# A nanobody interface on a bacterial PIN domain

Target, a bacterial PIN domain-containing protein: MVNKFVDTNIFIEVFVRFGNKSDRCKALLKEAKNLQTSSFVFSEIEWVLRSAYELDKRVVVKCLKTVISSNIEIDNKMILVKAIEFYESHTVDWTDCLNIFLIKDDNVREIYSYDKGLSKFNWVKRLEP

Starting nanobody: QVQLVESGGGLVQAGGSLRLSCAASGFTSNVWRMEWYRQAPGKEREGLAMIFLSGHGTRYADSVKGRFTISRDNAKNTVYLQMNSLKPEDTAVYYCNVLVIGLSFELYDYWGQGTQVTVSA

Backbone model:
Amino acid sequence: MVNKFVDTNIFIEVFVRFGNKSDRCKALLKEAKNLQTSSFVFSEIEWVLRSAYELDKRVVVKCLKTVISSNIEIDNKMILVKAIEFYESHTVDWTDCLNIFLIKDDNVREIYSYDKGLSKFNWVKRLEP
Amino acid sequence: QVQLVESGGGLVQAGGSLRLSCAASGFTSNVWRMEWYRQAPGKEREGLAMIFLSGHGTRYADSVKGRFTISRDNAKNTVYLQMNSLKPEDTAVYYCNVLVIGLSFELYDYWGQGTQVTVSA
Repeated sequence: MVNKFVDTNIFIEVFVRFGNKSDRCKALLKEAKNLQTSSFVFSEIEWVLRSAYELDKRVVVKCLKTVISSNIEIDNKMILVKAIEFYESHTVDWTDCLNIFLIKDDNVREIYSYDKGLSKFNWVKRLEP
Repeated sequence: QVQLVESGGGLVQAGGSLRLSCAASGFTSNVWRMEWYRQAPGKEREGLAMIFLSGHGTRYADSVKGRFTISRDNAKNTVYLQMNSLKPEDTAVYYCNVLVIGLSFELYDYWGQGTQVTVSA
């Protein structure tokens, strides 16, 4: 079976649009067979929903959970699950959550950053150049 | 049991205004968004406006942008459609819809029974 890739705008059609195109995207995702997407699409979904549609974090989390819980194949799924859970329960940016859990999986514990908010990740040490 | 009850329809002259209400009850799952649709005789149902129940974000179809405004009152679990500068082509039955998106793209639409809006020339 050959998978087909689901790009960000298919998810956006389902989450925040209506019309015939949106209805076709809803049907596609509901029937979810032989589909895959990527962790980068998760970051694009978060950005579009937060920035273009000004939706709050709880709505963004619900969208990301909907995608991760589906039959769509996703690389780095365990990392994404952990990142989503931390993002939901803490006041942090999505990209920080994703990066910090990615580097944890690589056993990287030190980060160059000016973002003092990274202190919420207790397994990393923040370094300022 | 989820129930959606639209109200506020009626007869109005062109250029006039109406405010529709949609009272929602019985939601036990996370509601994603509420929407207004309309259907004129012999035409397909048309999406008009949506609002996300988290408190932010609205979208409008081009046909009503600038004339219609969707809003909500979470304390009353009610969504409104303010319709200004009404035209005869706005004549239709107006429906409230709730979209629930569960995990794994379990998608459920819940519809009200509709309220008639008639715009005379």

## The site

The site was largely helical, with hydrophobic target residues (F11, V14, F15, L29, V67) flanked by basic ones (K26, K30, R58, K62). The binder met it with W32 and R33 of CDR1, M50, F52 and R59 of CDR2, and much of CDR3.

All structures and binding effects here were computed, not measured, and may be mistaken. Numbering runs sequentially along each chain, not by an antibody scheme. Each variant was made from the best design so far, called the reference, and compared with it. Residues are the binder's unless assigned to the target.

## CDR3 and its neighbours

Were the binder to take on L48→A and F105→E, the predicted result would be a large loss of binding. Framework L48 had only grazed target F18, whereas F105 had nestled among target F11, V14, F15, L29, T66, V67 and S70. The variant could not be placed reliably, plausibly because that greasy pocket could not accommodate a charge.

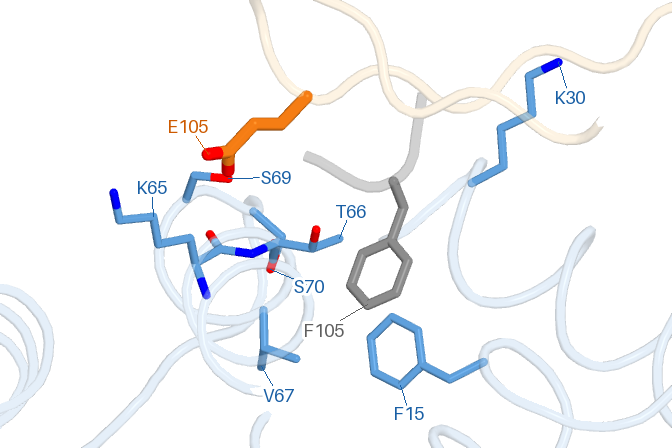
F105→E, laid onto the earlier pose near target F15, T66 and V67, with the old side chain gray, the new one orange and target residues blue. Here and below, any dashes link polar atoms that lie close in one sampled model; the text counts only contacts that most of the models share.

Relative to the reference, I101→S with F105→L was predicted to bind worse. Serine gave up isoleucine's packing against target F15 and T66 and its backbone hydrogen bond to target K62. Leucine stayed in the pocket and reached target I72, but lost F11, V14 and F15. Either shrinkage could have been responsible.

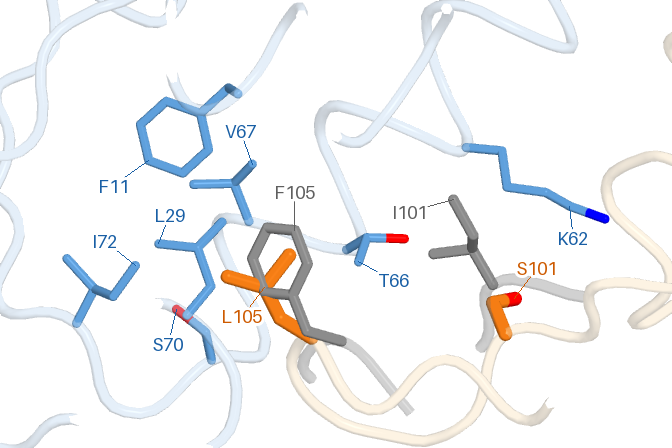
F105→L and I101→S with target F11, L29, K62 and T66.

Following S54→G in CDR2, the target was expected to be bound about as well as before. Serine had merely brushed target D56, R58 and V59, so there was apparently little to lose.

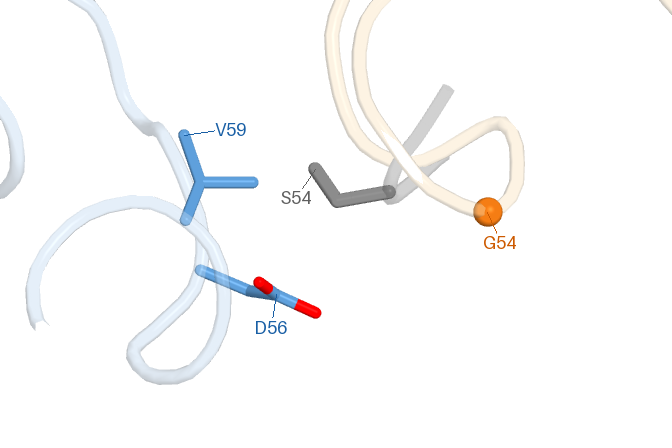
S54→G with target D56 and V59.

The L103→F variant brought no predicted gain or loss. Leucine had rested against target K65 and S69, and the larger ring met only S69. The starting design remained the reference.

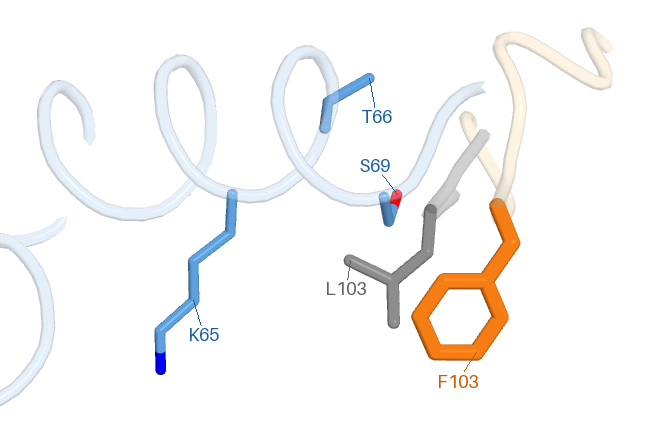
L103→F with target K65, T66 and S69.

## CDR3 between target K26 and K62

With L107→Y, predicted binding went up sharply. Leucine had touched only target K26. Tyrosine lay against target V14, K26 and K30 and hydrogen-bonded to the K26 backbone, while neighbouring E106 gained a salt bridge to target K30. A ring with a polar tip seemed well suited to lysine stems beside an available backbone group. Although W32 and I101 each lost a hydrogen bond, this variant became the reference.

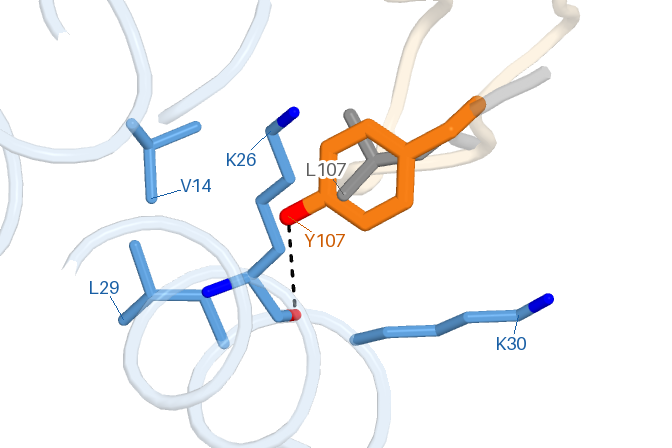
L107→Y with target V14, K26, L29 and K30.

Adding S54→R, I101→Y, L103→Q and F105→I led to a large predicted loss of binding. No dependable pose emerged, so the cause could not be traced, though the pocket had again been deprived of its phenylalanine.

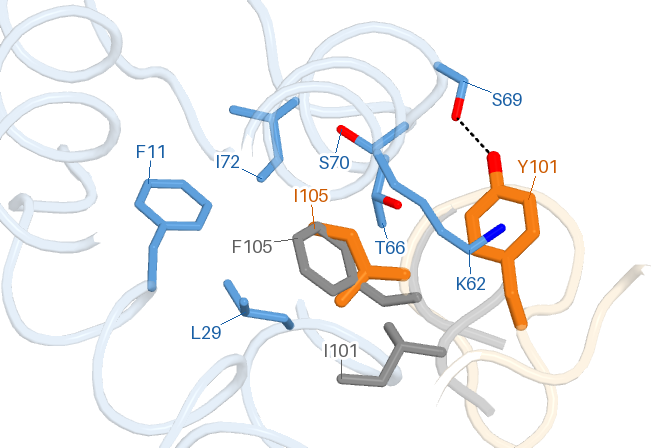
F105→I and I101→Y with target F11, L29, K62 and T66.

Compared with the reference, the variant with L48→K, L99→E, I101→W and G102→W was predicted to bind worse. E99 formed a salt bridge with target K26, but W101 traded target F15 for T66, and W102 found no lasting partner. W32 also lost target F15. The new ion pair apparently did not make up for the disturbed packing.

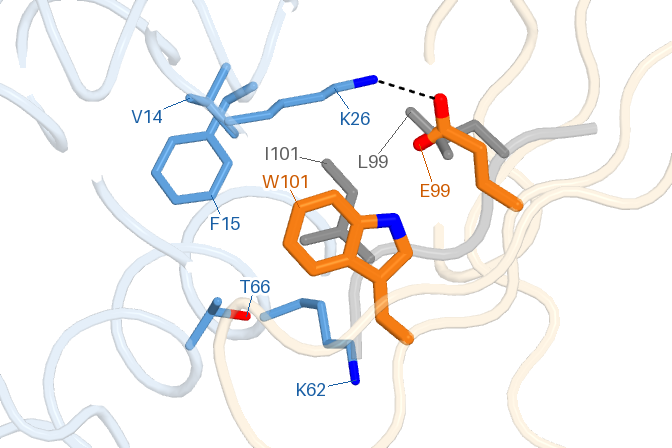
I101→W and L99→E with target V14, F15, K26 and T66.

Following N30→D and F105→L, the target was predicted to be bound far worse. Position 30 in CDR1 was peripheral before and after. Leucine again lost target F11, V14 and F15, suggesting that hydrophobicity without the ring's reach was insufficient.

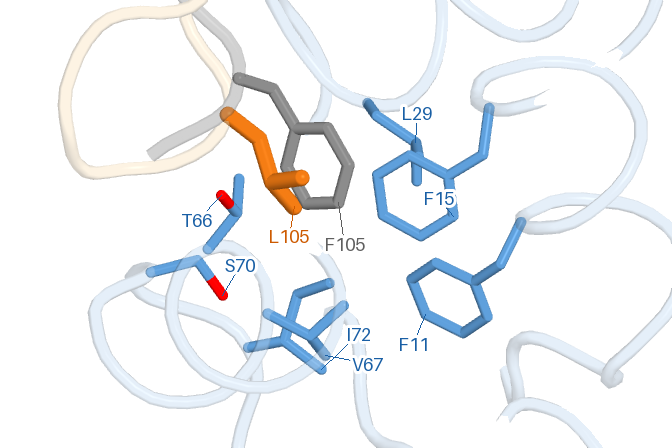
F105→L with target F11, F15, L29 and V67.

## CDR2, CDR3 and the basic rim

The variant with S54→E, L99→F, V100→G and S104→F was kept, as it was predicted to bind better. E54 turned a glancing contact into a salt bridge with target R58, and F99 settled against target K26. F104 exchanged serine's hydrogen bonds to target S69 for packing against S70 and N71. Position 100 made no stable contact in either form. No single mutation could be credited, and all four entered the reference.

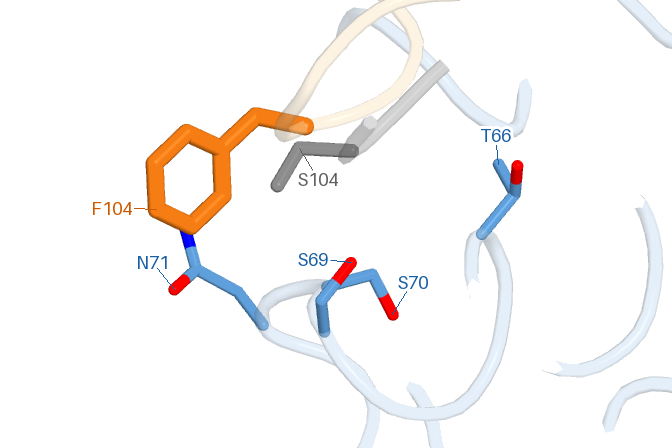
S104→F with target T66, S69, S70 and N71.

With L48→M, E54→H, I101→R and Y107→F, predicted binding fell steeply. H54 stayed against target R58 but lost the salt bridge, and R101 abandoned target F15 and T66. Lacking the hydroxyl, F107 made no hydrogen bond to the backbone of target K26. Any of these losses could have contributed.

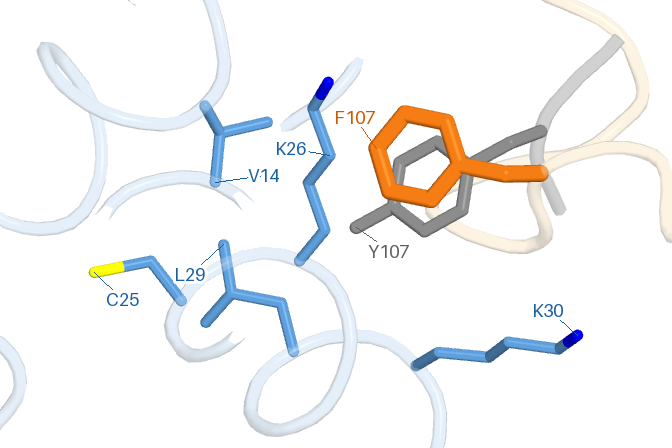
Y107→F with target V14, K26, L29 and K30.

Introducing A49→V, E54→Y, G55→L and E106→M gave a large predicted loss of binding. L55 gained contact with target R58 and V59, but Y54 disengaged, and M106 could only lean on target K30. Two salt bridges had gone, suggesting that this basic rim preferred acids at those positions to extra nonpolar surface.

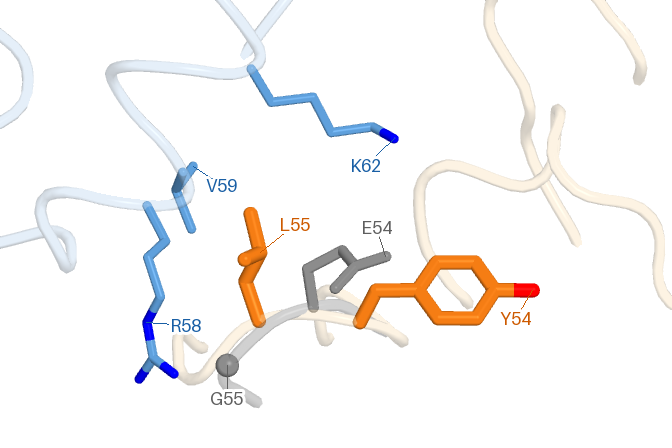
E54→Y and G55→L with target R58, V59 and K62, the old binder laid onto the new pose.

Relative to the reference, the variant with G47→P, L48→I, L103→D and Y107→N was predicted to bind far worse. Framework P47 picked up target F18 and G19, but neither D103 nor N107 held on to the target. Asparagine, though polar, was presumably too small to replace tyrosine along target K26 and K30.

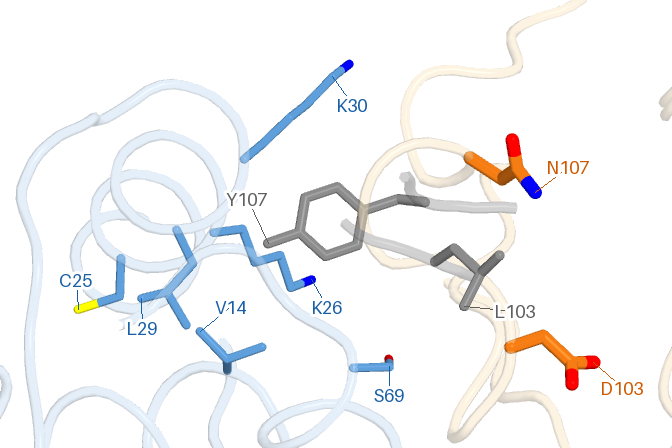
Y107→N and L103→D with target K26, K30 and S69.

## CDR3 along target T66 to N71

Following A49→R and F105→D, the target was expected to be bound far worse. Position 49 still only skimmed target F18. Aspartate forfeited all of phenylalanine's pocket contacts and just brushed target N71, as might be expected of a charge that is costly to bury.

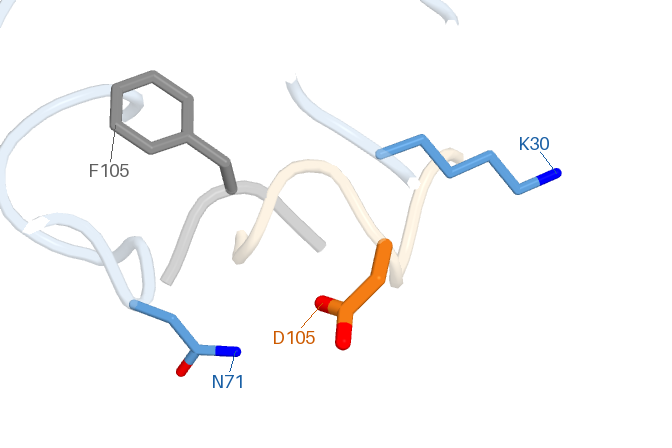
F105→D with target K30 and N71, the old binder laid onto the new pose.

The variant with V31→I, G55→N, I101→F and F104→D was dropped, as it was predicted to bind worse. F101 added target K62 and C63 to isoleucine's partners. D104 lost target N71 but made backbone hydrogen bonds to T66 and S69, and N55 bonded to the backbone of the target's E54. These contacts did not explain the decline.

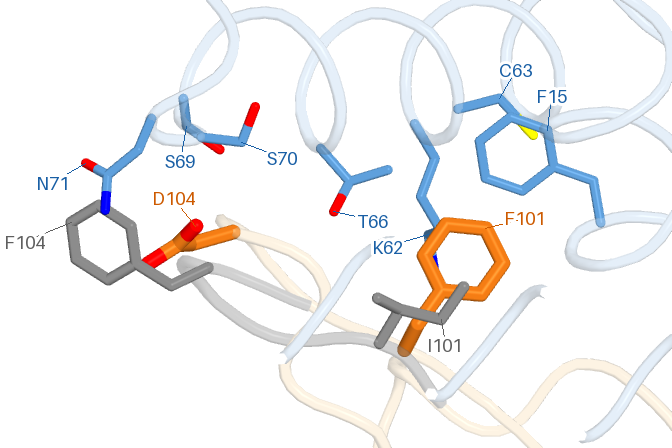
I101→F and F104→D with target F15, K62, T66 and S69.

With L103→P and D109→E, predicted binding went up. Proline, like leucine, only grazed target S69, and E109 came just within reach of target K26. Next door, F104 gained a backbone-to-backbone hydrogen bond with target S69. Proline may have stiffened the loop in a favorable shape, but neither mutation was tested alone. Both entered the reference.

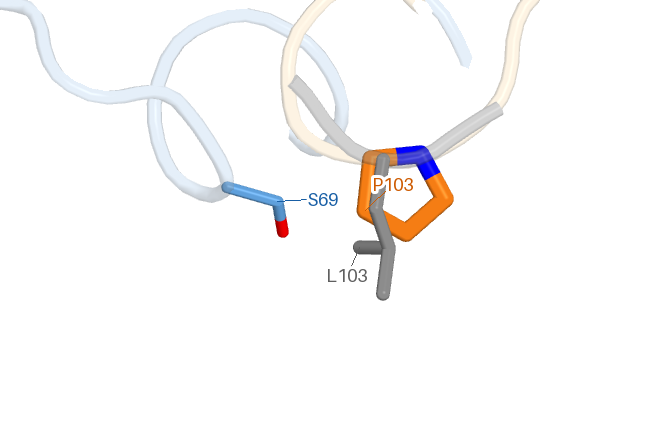
L103→P with target S69.

Were the binder to take on F105→Q, the result would be a large predicted loss of binding. Glutamine left the pocket for target S69, S70 and N71, forming a backbone hydrogen bond with N71. The pose shifted, and W32, F52 and E54 lost contacts. As a lone mutation, this was the clearest evidence that F105 anchored the interface.

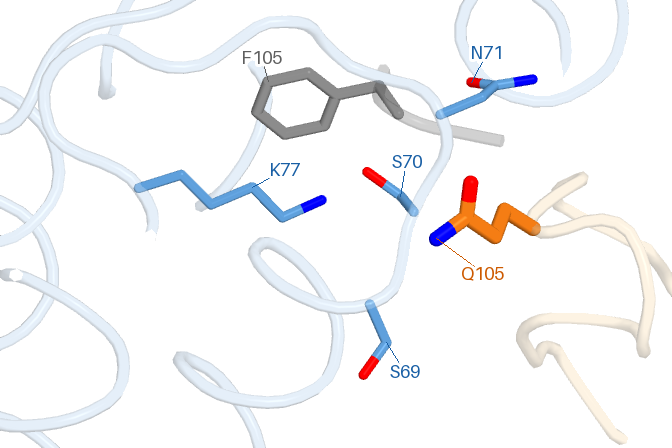
F105→Q with target S69, S70 and N71, the old binder laid onto the new pose.

## The resulting complex

The best design carried S54→E, L99→F, V100→G, L103→P, S104→F, L107→Y and D109→E. It had a confidently modelled interface and was predicted to bind far better than the start.

Its sequence: QVQLVESGGGLVQAGGSLRLSCAASGFTSNVWRMEWYRQAPGKEREGLAMIFLEGHGTRYADSVKGRFTISRDNAKNTVYLQMNSLKPEDTAVYYCNVFGIGPFFEYYEYWGQGTQVTVSA

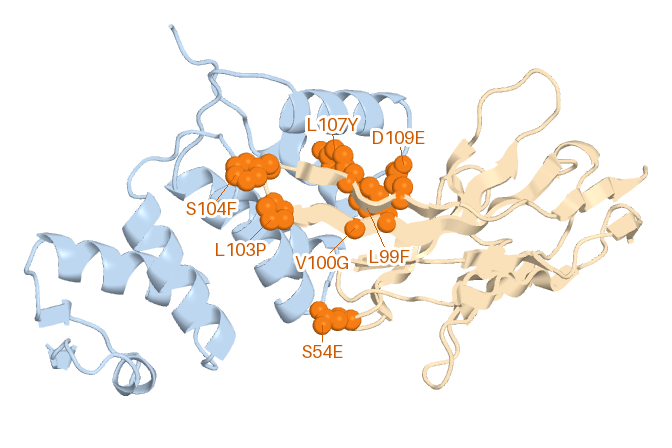
The whole final complex, with the target pale blue, the binder pale orange and side chains that differ from the start as orange spheres.

## What this target wants

The predictions favored phenylalanine at 105, filling the pocket around target F11, F15, L29 and V67. Every variant that replaced it, whether with an aliphatic, polar or acidic residue, was predicted to bind worse. The predictions also favored tyrosine at 107, the only gain isolated to one mutation, with its ring along target K26 and K30 and a hydrogen bond to the backbone.

W32, M50 and F52, never varied, supplied hydrophobic contact with target F15, V16, F18 and L55. Isoleucine at 101 covered target F15 and T66; smaller, aromatic and charged replacements all appeared in losing variants, though never alone.

At the rim, the predictions leaned toward acids at 54 and 106, facing target R58 or K62 and K30 respectively (in the final model, E54 bridged to K62). Phenylalanines at 99 and 104 and proline at 103 were favored only as parts of combinations. The main things to avoid were shrinking or charging the pocket anchor, giving up the tyrosine, and trading away core packing for new contacts at the edge.